A binder at this site had to reconcile two kinds of chemistry. The target, a flavin reductase family protein from Actinomycetes, presented hydrophobic side chains interspersed with arginines, aspartates and loops rich in serine and threonine. Covering such a surface displaces water from polar groups, which then need new partners at the right distance and angle.

The target sequence was: MIRGIDDPVLLRRGFTLYPRGVMAVAARVDGVLTGFAVSAFTSVSLDPPLGLICVDKASTTWPSLSRAETLGVSVLAEEHAWLGRQLASRRGDRFAGAEFKERPGGALWLRGSVARFDASIDAVHDGGDHLLVVLRVSDMEADPSVPPLLWHDTAFGAVAPLGNK

The series started from this 90-residue minibinder: MRRYGLTDEEAEIGREILEEIAERRRRRGRPANPRVIVANIYFRLKDDLPIRGGDADDLYDFLDAAYARYPDRSDEEIEQFARNVVKAFL

Predicted complex (target, then binder):
């Protein structure tokens, strides 16, 4: 049993036990490919069509990325674990070997992703050490046959359907 | 001073680096909590990726500052210094 909200190690461990998908958030901003990986994503609303990401206030990428007219938000596939690591890096070319489709307005959609969205910032709220960024979705496509990437307990994982028994 | 493979000077330098990172975060409007920074470094040393809310990487920032303070140390020695600081301040 893990306990204690006054211990940031225990709290962080508790948050990592909640399994999540991984999103690539990317756009071309002033001619530059810009983006990062985010696991703090959730859907918010169907009408209007809204999602949410939580962005660390210490992010060095977000000041530029937030200037995009349109953000590309892609659900990483199981085969994209390498890219999840690469987009998290502060060294090297984050986009090396990655195939993105550029959208009107500069959004970048990851080819072969499970789902991909065009989004713009609808609202930004204070979330303590993070920003709560509400995203308004303006277009999307999905390939539900593609197996998604999971992030759980600080490790990449894959979905296994629950069998009959 | 806690021992954890650190001299008293090293423990002080480690604390100074953590405070420097906290101050940098504070300038960006982030609450400055050195214990959270140590926790983030601890998880990064265990191959946790900084993907919860984007590319904030407290281990990277710590190592960068440690190289500046100890320019003659090898990569392995700098990484061990980071591990020892985490043990001392976690």

Every structure, and every gain, loss or lack of change, was a computational estimate rather than a measurement. Each mutant was made from, and compared with, the best design so far, called the template. Residues belong to the binder unless identified as the target's.

In the starting model, the binder's second helix lay against the target helix bearing Pro8, Val9 and Arg12. The following binder loop placed Leu49 and Ile51 near target Trp151, made backbone hydrogen bonds with target Ser39, Ala40 and Asp56, and set Asp55 in a polar site beside target Arg94.

The mutant F43Y+R52T+G53R was strongly disfavored by the calculation. In the template, Phe43 rested against target Val9, Arg12, Arg13 and Thr154, while the backbones of Arg52 and Gly53 paired with target Ala40 and Asp56. The mutant could not be placed reliably, so disruption of that pairing was only a possibility, and no single swap could be blamed.

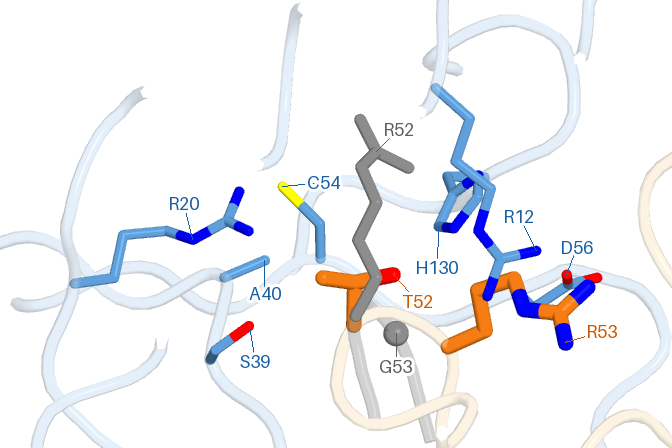
G53R and R52T are shown near target Arg12, Ala40, Asp56 and His130, with old side chains in gray, new ones in orange and target residues in blue. Here and below, any dashes link polar atoms that lie close in one sampled model; the text follows the consensus of the predictions, so the two can differ.

With R28K+A39F+D55E, predicted affinity fell. Arg28 had hydrogen-bonded to the backbone of target Lys57 and Ser59, and Ala39 had fitted against target Pro8 and Val9. Asp55 had bonded to target Ser59, Thr60 and Thr61 and formed a salt bridge with target Arg94. Glutamate keeps the charge but may have overreached this site, although no dependable structure emerged to show it.

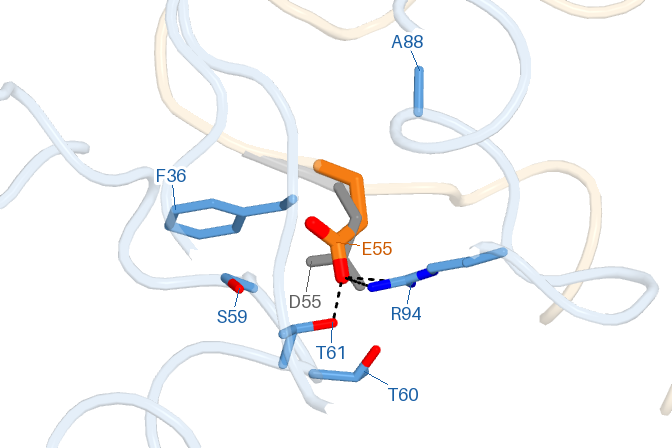
D55E is shown among target Phe36, Ser59, Thr60, Thr61 and Arg94.

D47Y+L49E+Y60I was expected to be a weaker binder. The swaps removed the acid paired with target Arg85, put a charge where Leu49 had met target Trp151 and Phe156, and replaced the ring lying along target Arg90 and Arg91. Burying a carboxylate against aromatic rings would plausibly be costly, but the mutant's binding mode was unresolved.

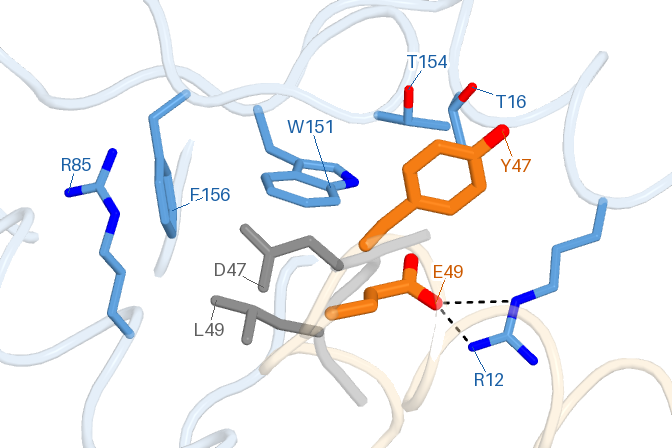
L49E and D47Y appear with target Arg85, Trp151, Thr154 and Phe156.

A56E was predicted to be deleterious. The small loop residue Ala56 had sat against target Asp56 and Ala58. The mutant gave no trustworthy complex, but a longer, acidic side chain there could have brought both crowding and repulsion from the target's aspartate.

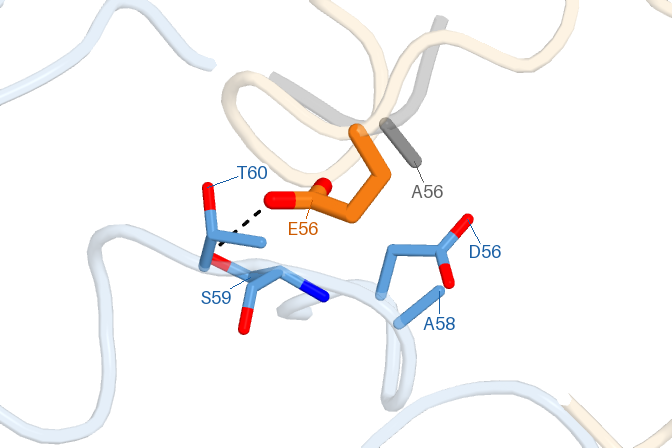
A56E is drawn beside target Asp56, Ala58, Ser59 and Thr60.

Predicted affinity fell sharply with G54V. Gly54 had only grazed target Phe36, Ala37 and Val38, and the mutant's position was uncertain. The loop probably needed either the lack of a side chain or the backbone angles that glycine allows.

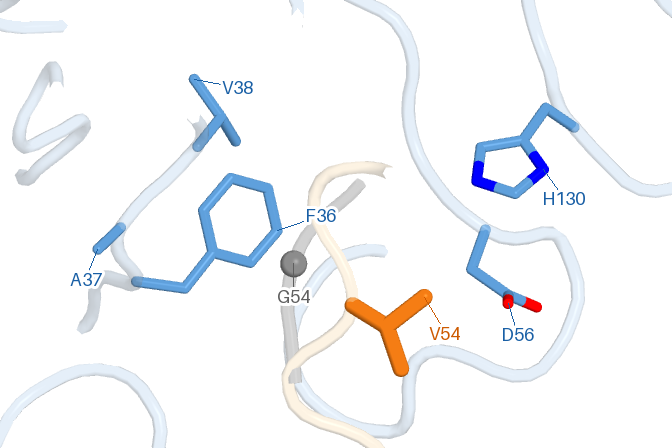
G54V is shown with target Phe36, Ala37, Val38, Asp56 and His130.

The swap D57E was predicted to bind much more weakly. Asp57 had made only glancing contact with target Arg90, and no reliable arrangement was found for the mutant. The contacts did not explain so large a penalty for one extra methylene.

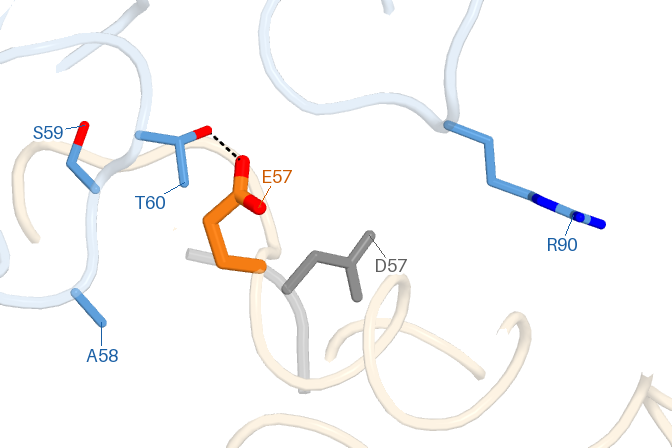
D57E appears near target Ala58, Ser59, Thr60 and Arg90.

R52F was favored by the calculation and became the template. Arg52 had hydrogen-bonded to target His130, whereas the phenyl ring lay against target Arg20, Ala40 and His130. The backbone kept its pairing with target Ala40 and added one with target Ser39. A neutral ring may have suited this arginine-flanked spot, enough to offset the loss of some Asp55 hydrogen bonds and of the contact between Tyr60 and target Arg91.

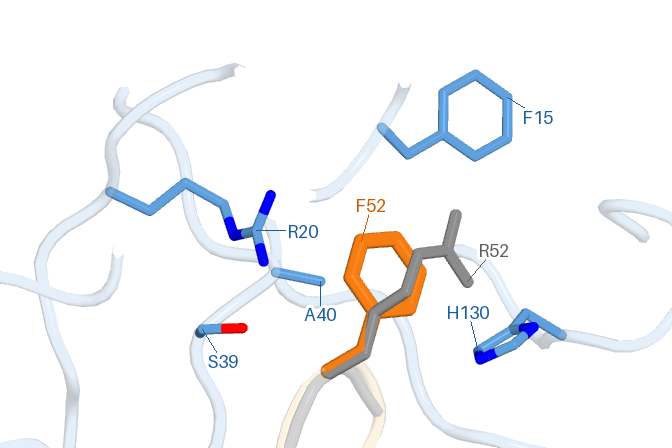
R52F is shown among target Phe15, Arg20, Ser39, Ala40 and His130.

With R25Y+F43W+Y67R, predicted affinity rose markedly, and all three swaps were carried forward. In the second helix, Trp43 kept the packing of Phe43 and added a hydrogen bond to the backbone of target Val9, which an indole NH can donate and a phenyl ring cannot. In the first helix, Tyr25 touched target Ala58 as arginine had, and nearby Arg28 gained contacts with target Ala58 and Ser59. Position 67 had no lasting target contact before or after. Trp43 offered the clearest rationale, but its contribution was not isolated.

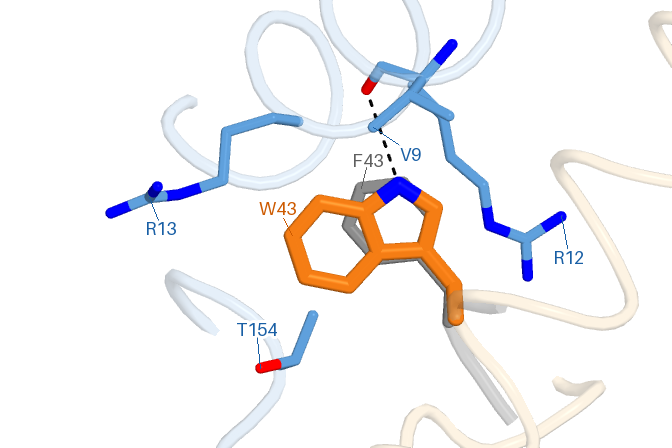
F43W is drawn against target Val9, Arg12, Arg13 and Thr154.

Y60E was predicted to be neutral, so the template kept its tyrosine. From the third helix, Tyr60 had leaned on target Arg90 and Arg91. Glutamate stayed against the former and formed a salt bridge with the latter, apparently an even trade of packing for charge pairing.

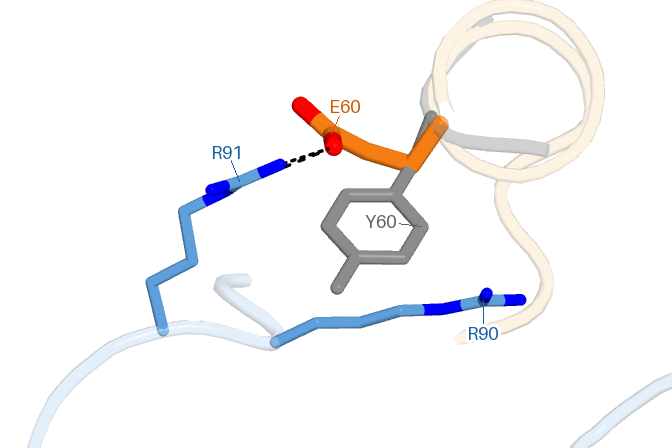
Y60E is shown beside target Arg90 and Arg91.

The calculation strongly disfavored R30I+D48S+G53R. Arg30 lost its salt bridge to target Asp56, and Asp48 its bridge to target Arg12. Arg53 formed its own bridge to target Asp56, but gave up the glycine's backbone hydrogen bond and approached the positive charge of target Arg12. The new ion pair seemed a poor replacement for the original network.

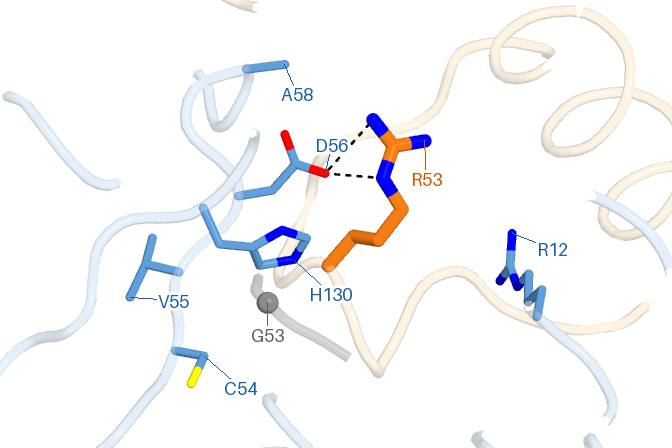
G53R appears with target Arg12, Cys54, Val55, Asp56 and His130.

P50E+G54Q+D55N was expected to be a far weaker binder. Glu50 lost the proline's contact with target Ala88, and Gln54 lay against target His130. Asn55 left the site formed by target Ser59, Thr60, Thr61 and Arg94, bonding instead through its backbone to target Asp56. Either the missing charge or the added bulk at position 54 could have dislodged the loop.

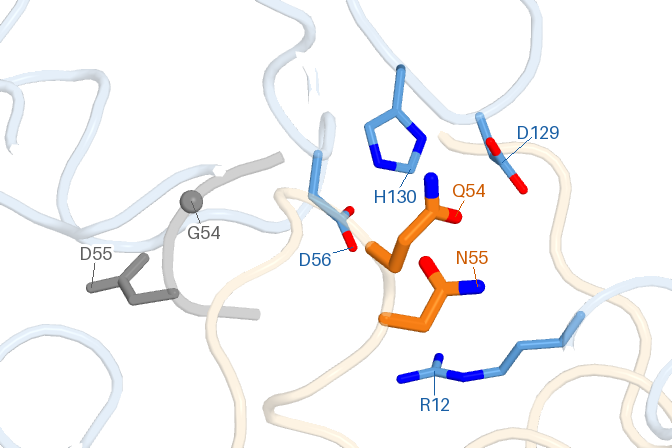
D55N and G54Q are shown near target Arg12, Asp56, Asp129 and His130, with the old binder superimposed on the new pose.

D57Y was predicted to be highly deleterious. Where aspartate had scarcely reached the target, tyrosine packed along target Ala88, Ser89 and Arg90 and hydrogen-bonded to target Arg94. These added contacts did not account for the decline. Together with D57E, the result suggested that Asp57 mattered for something else, perhaps the shape of the binder's own loop.

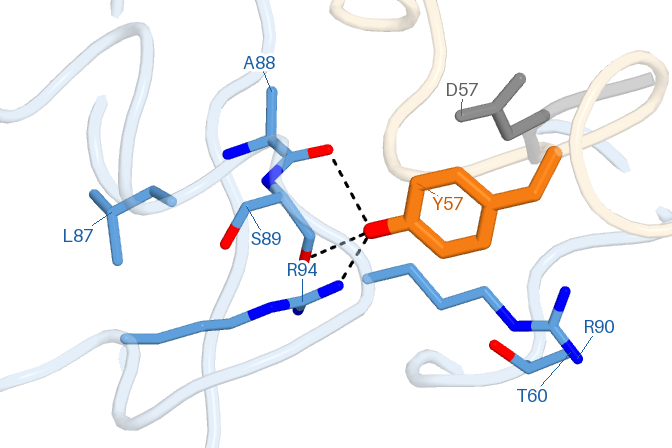
D57Y is drawn with target Ala88, Ser89, Arg90 and Arg94.

For R30Y+V36F+D55G, predicted affinity fell steeply. Glycine abolished the carboxylate network of Asp55, Tyr30 could not replace the salt bridge to target Asp56, and Pro31 came away from target Gly128 and Asp129. Phe36 still touched target Pro8, as valine had. The lost charged anchors were the likeliest cause, though their shares could not be separated.

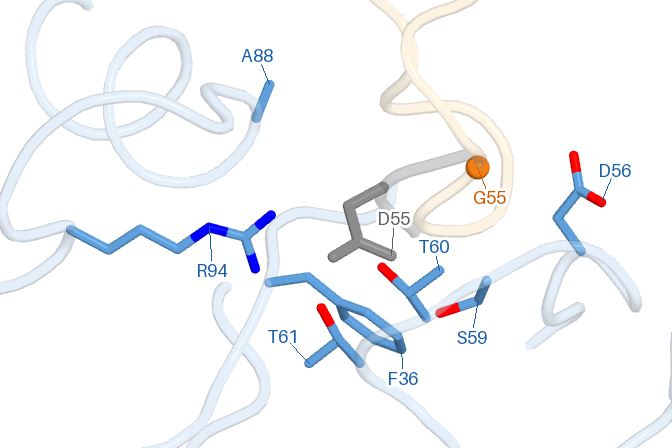
D55G is shown among target Phe36, Ser59, Thr60, Thr61 and Arg94.

N40Q+F52W+Y60D left predicted affinity about level and was not adopted. Gln40 preserved the hydrogen bond to target Arg12. Trp52 kept the backbone pairing and the packing on target Ala40 and His130, exchanging target Arg20 for Phe15. Asp60 traded the tyrosine's packing for a salt bridge to target Arg91. Each position seemed tolerant, although opposing effects might have cancelled.

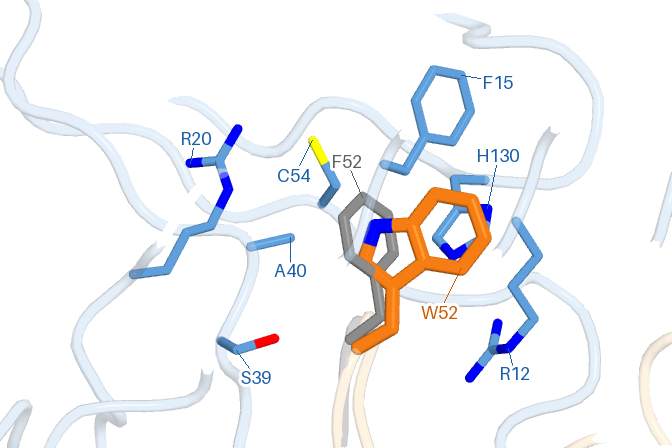
F52W appears with target Phe15, Arg20, Ser39, Ala40 and His130.

The mutant R28A+I51L+D57E was predicted to bind more weakly. Ile51 had nestled among target Val22, Ala37, Ala88 and Trp151, whereas leucine lay against target Arg12 and Phe15. Ala28 lost the arginine's hydrogen bonds to the target backbone, while Glu57 gained a salt bridge to target Arg90. Isoleucine's shape may have fitted the pocket better, but D57E had already been costly alone on an earlier template.

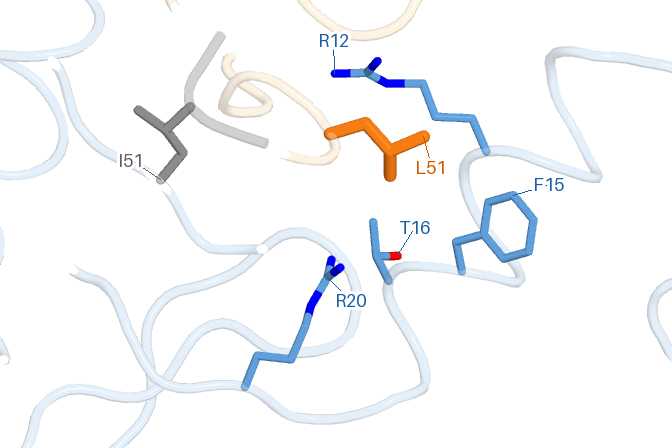
I51L is shown near target Arg12, Phe15, Thr16 and Arg20, with the old binder overlaid on the new pose.

G53Y was disfavored by the calculation. Tyrosine kept the backbone bond to target Asp56 and laid its ring on target Ala40 and His130. Neighboring Phe52, however, lost its packing on target Ala40 and its backbone pairing with target Ser39, which suggested that the two rings competed for one space.

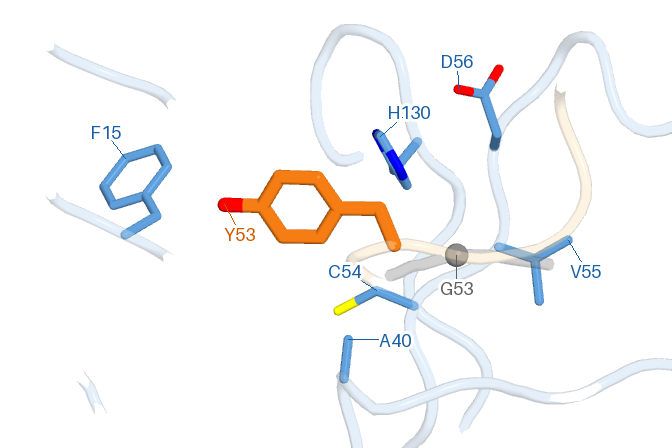
G53Y is drawn with target Ala40, Val55, Asp56 and His130.

A much weaker binder was expected from R35M+A39F+G53E. Met35 lost the arginine's contacts with target Asp6 and Pro8, while Phe39 kept the same partners as alanine. Glu53 paired with target Arg12 but sat close to the negative target Asp56. Meanwhile, Asp48 lost its own bridge to target Arg12, and Trp43 its hydrogen bond to target Val9. New interactions again appeared to come at the expense of existing ones.

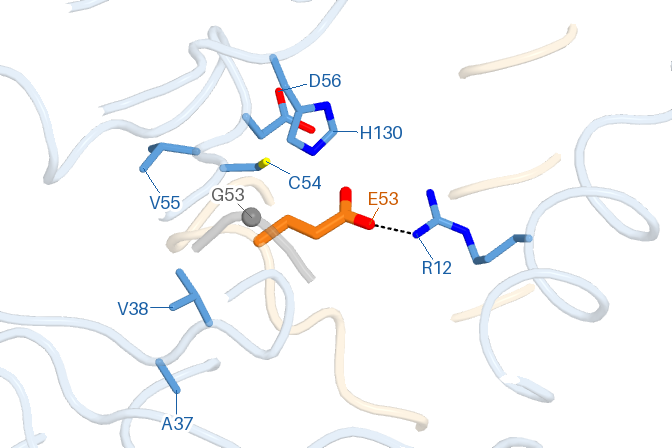
G53E is shown with target Arg12, Cys54, Asp56 and His130.

P34I+F52R+K87Y was predicted to bind more tightly and became the template. The restored Arg52 kept the backbone pairing with target Ser39 and Ala40 and replaced ring packing with a hydrogen bond to target His130, despite lying near target Arg12. Ile51 gained contact with target Phe156. Positions 34 and 87, in the second and fourth helices, had no persistent target contact before or after. Since R52F alone had been favored earlier, the contacts did not explain this gain well. The other swaps may have acted through the binder's fold, but neither was tested alone.

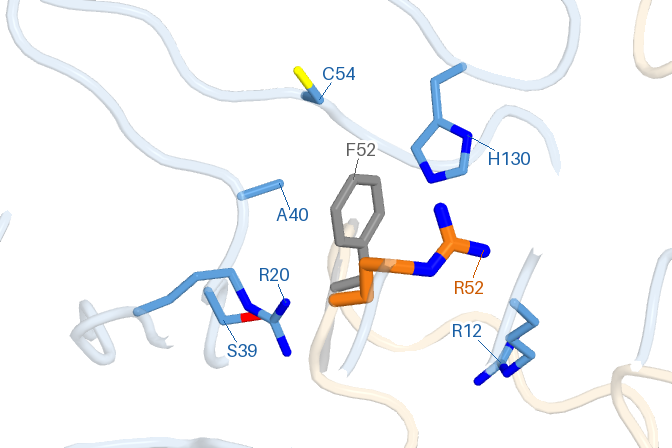
F52R appears among target Arg12, Arg20, Ser39, Ala40 and His130.

That mutant was the best design overall. It differed from the start by R25Y+P34I+F43W+Y67R+K87Y, had a confidently modelled interface, and was predicted to bind far more tightly than the starting design.

Its sequence was: MRRYGLTDEEAEIGREILEEIAERYRRRGRPANIRVIVANIYWRLKDDLPIRGGDADDLYDFLDAARARYPDRSDEEIEQFARNVVYAFL

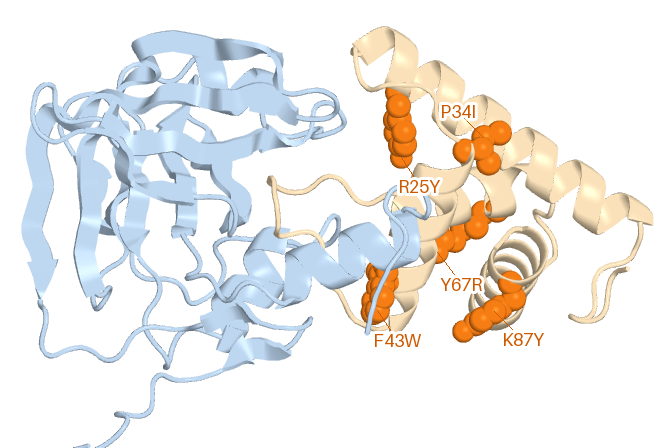
The whole final complex is shown with the target in pale blue, the binder in pale orange and the side chains that differ from the start as orange spheres.

Overall, the predictions favored a closely fitted loop supported by a helix. In the loop, they favored hydrophobic Leu49 and Ile51 against target Trp151 and Phe156, backbone pairing from positions 51 to 53, glycines at 53 and 54, and a small residue at 56. They also favored aspartate at 55, facing the target's hydroxyl groups and Arg94, and at 57, despite its sparse contacts. On the helix, the leading designs carried a large aromatic hydrogen-bond donor, Trp43, and they kept the flanking salt bridges from Arg30 to target Asp56 and from Asp48 to target Arg12. Single swaps supported the preferences at 53, 54, 56 and 57, while the others rested on combined swaps and modelled contacts.

The calculations left room for arginine or an aromatic ring at 52, and for tyrosine or an acid at 60. They argued against adding side chains to the loop glycines, enlarging residues 56 and 57, charging the hydrophobic anchors, or replacing Asp55, even where the change created new contacts.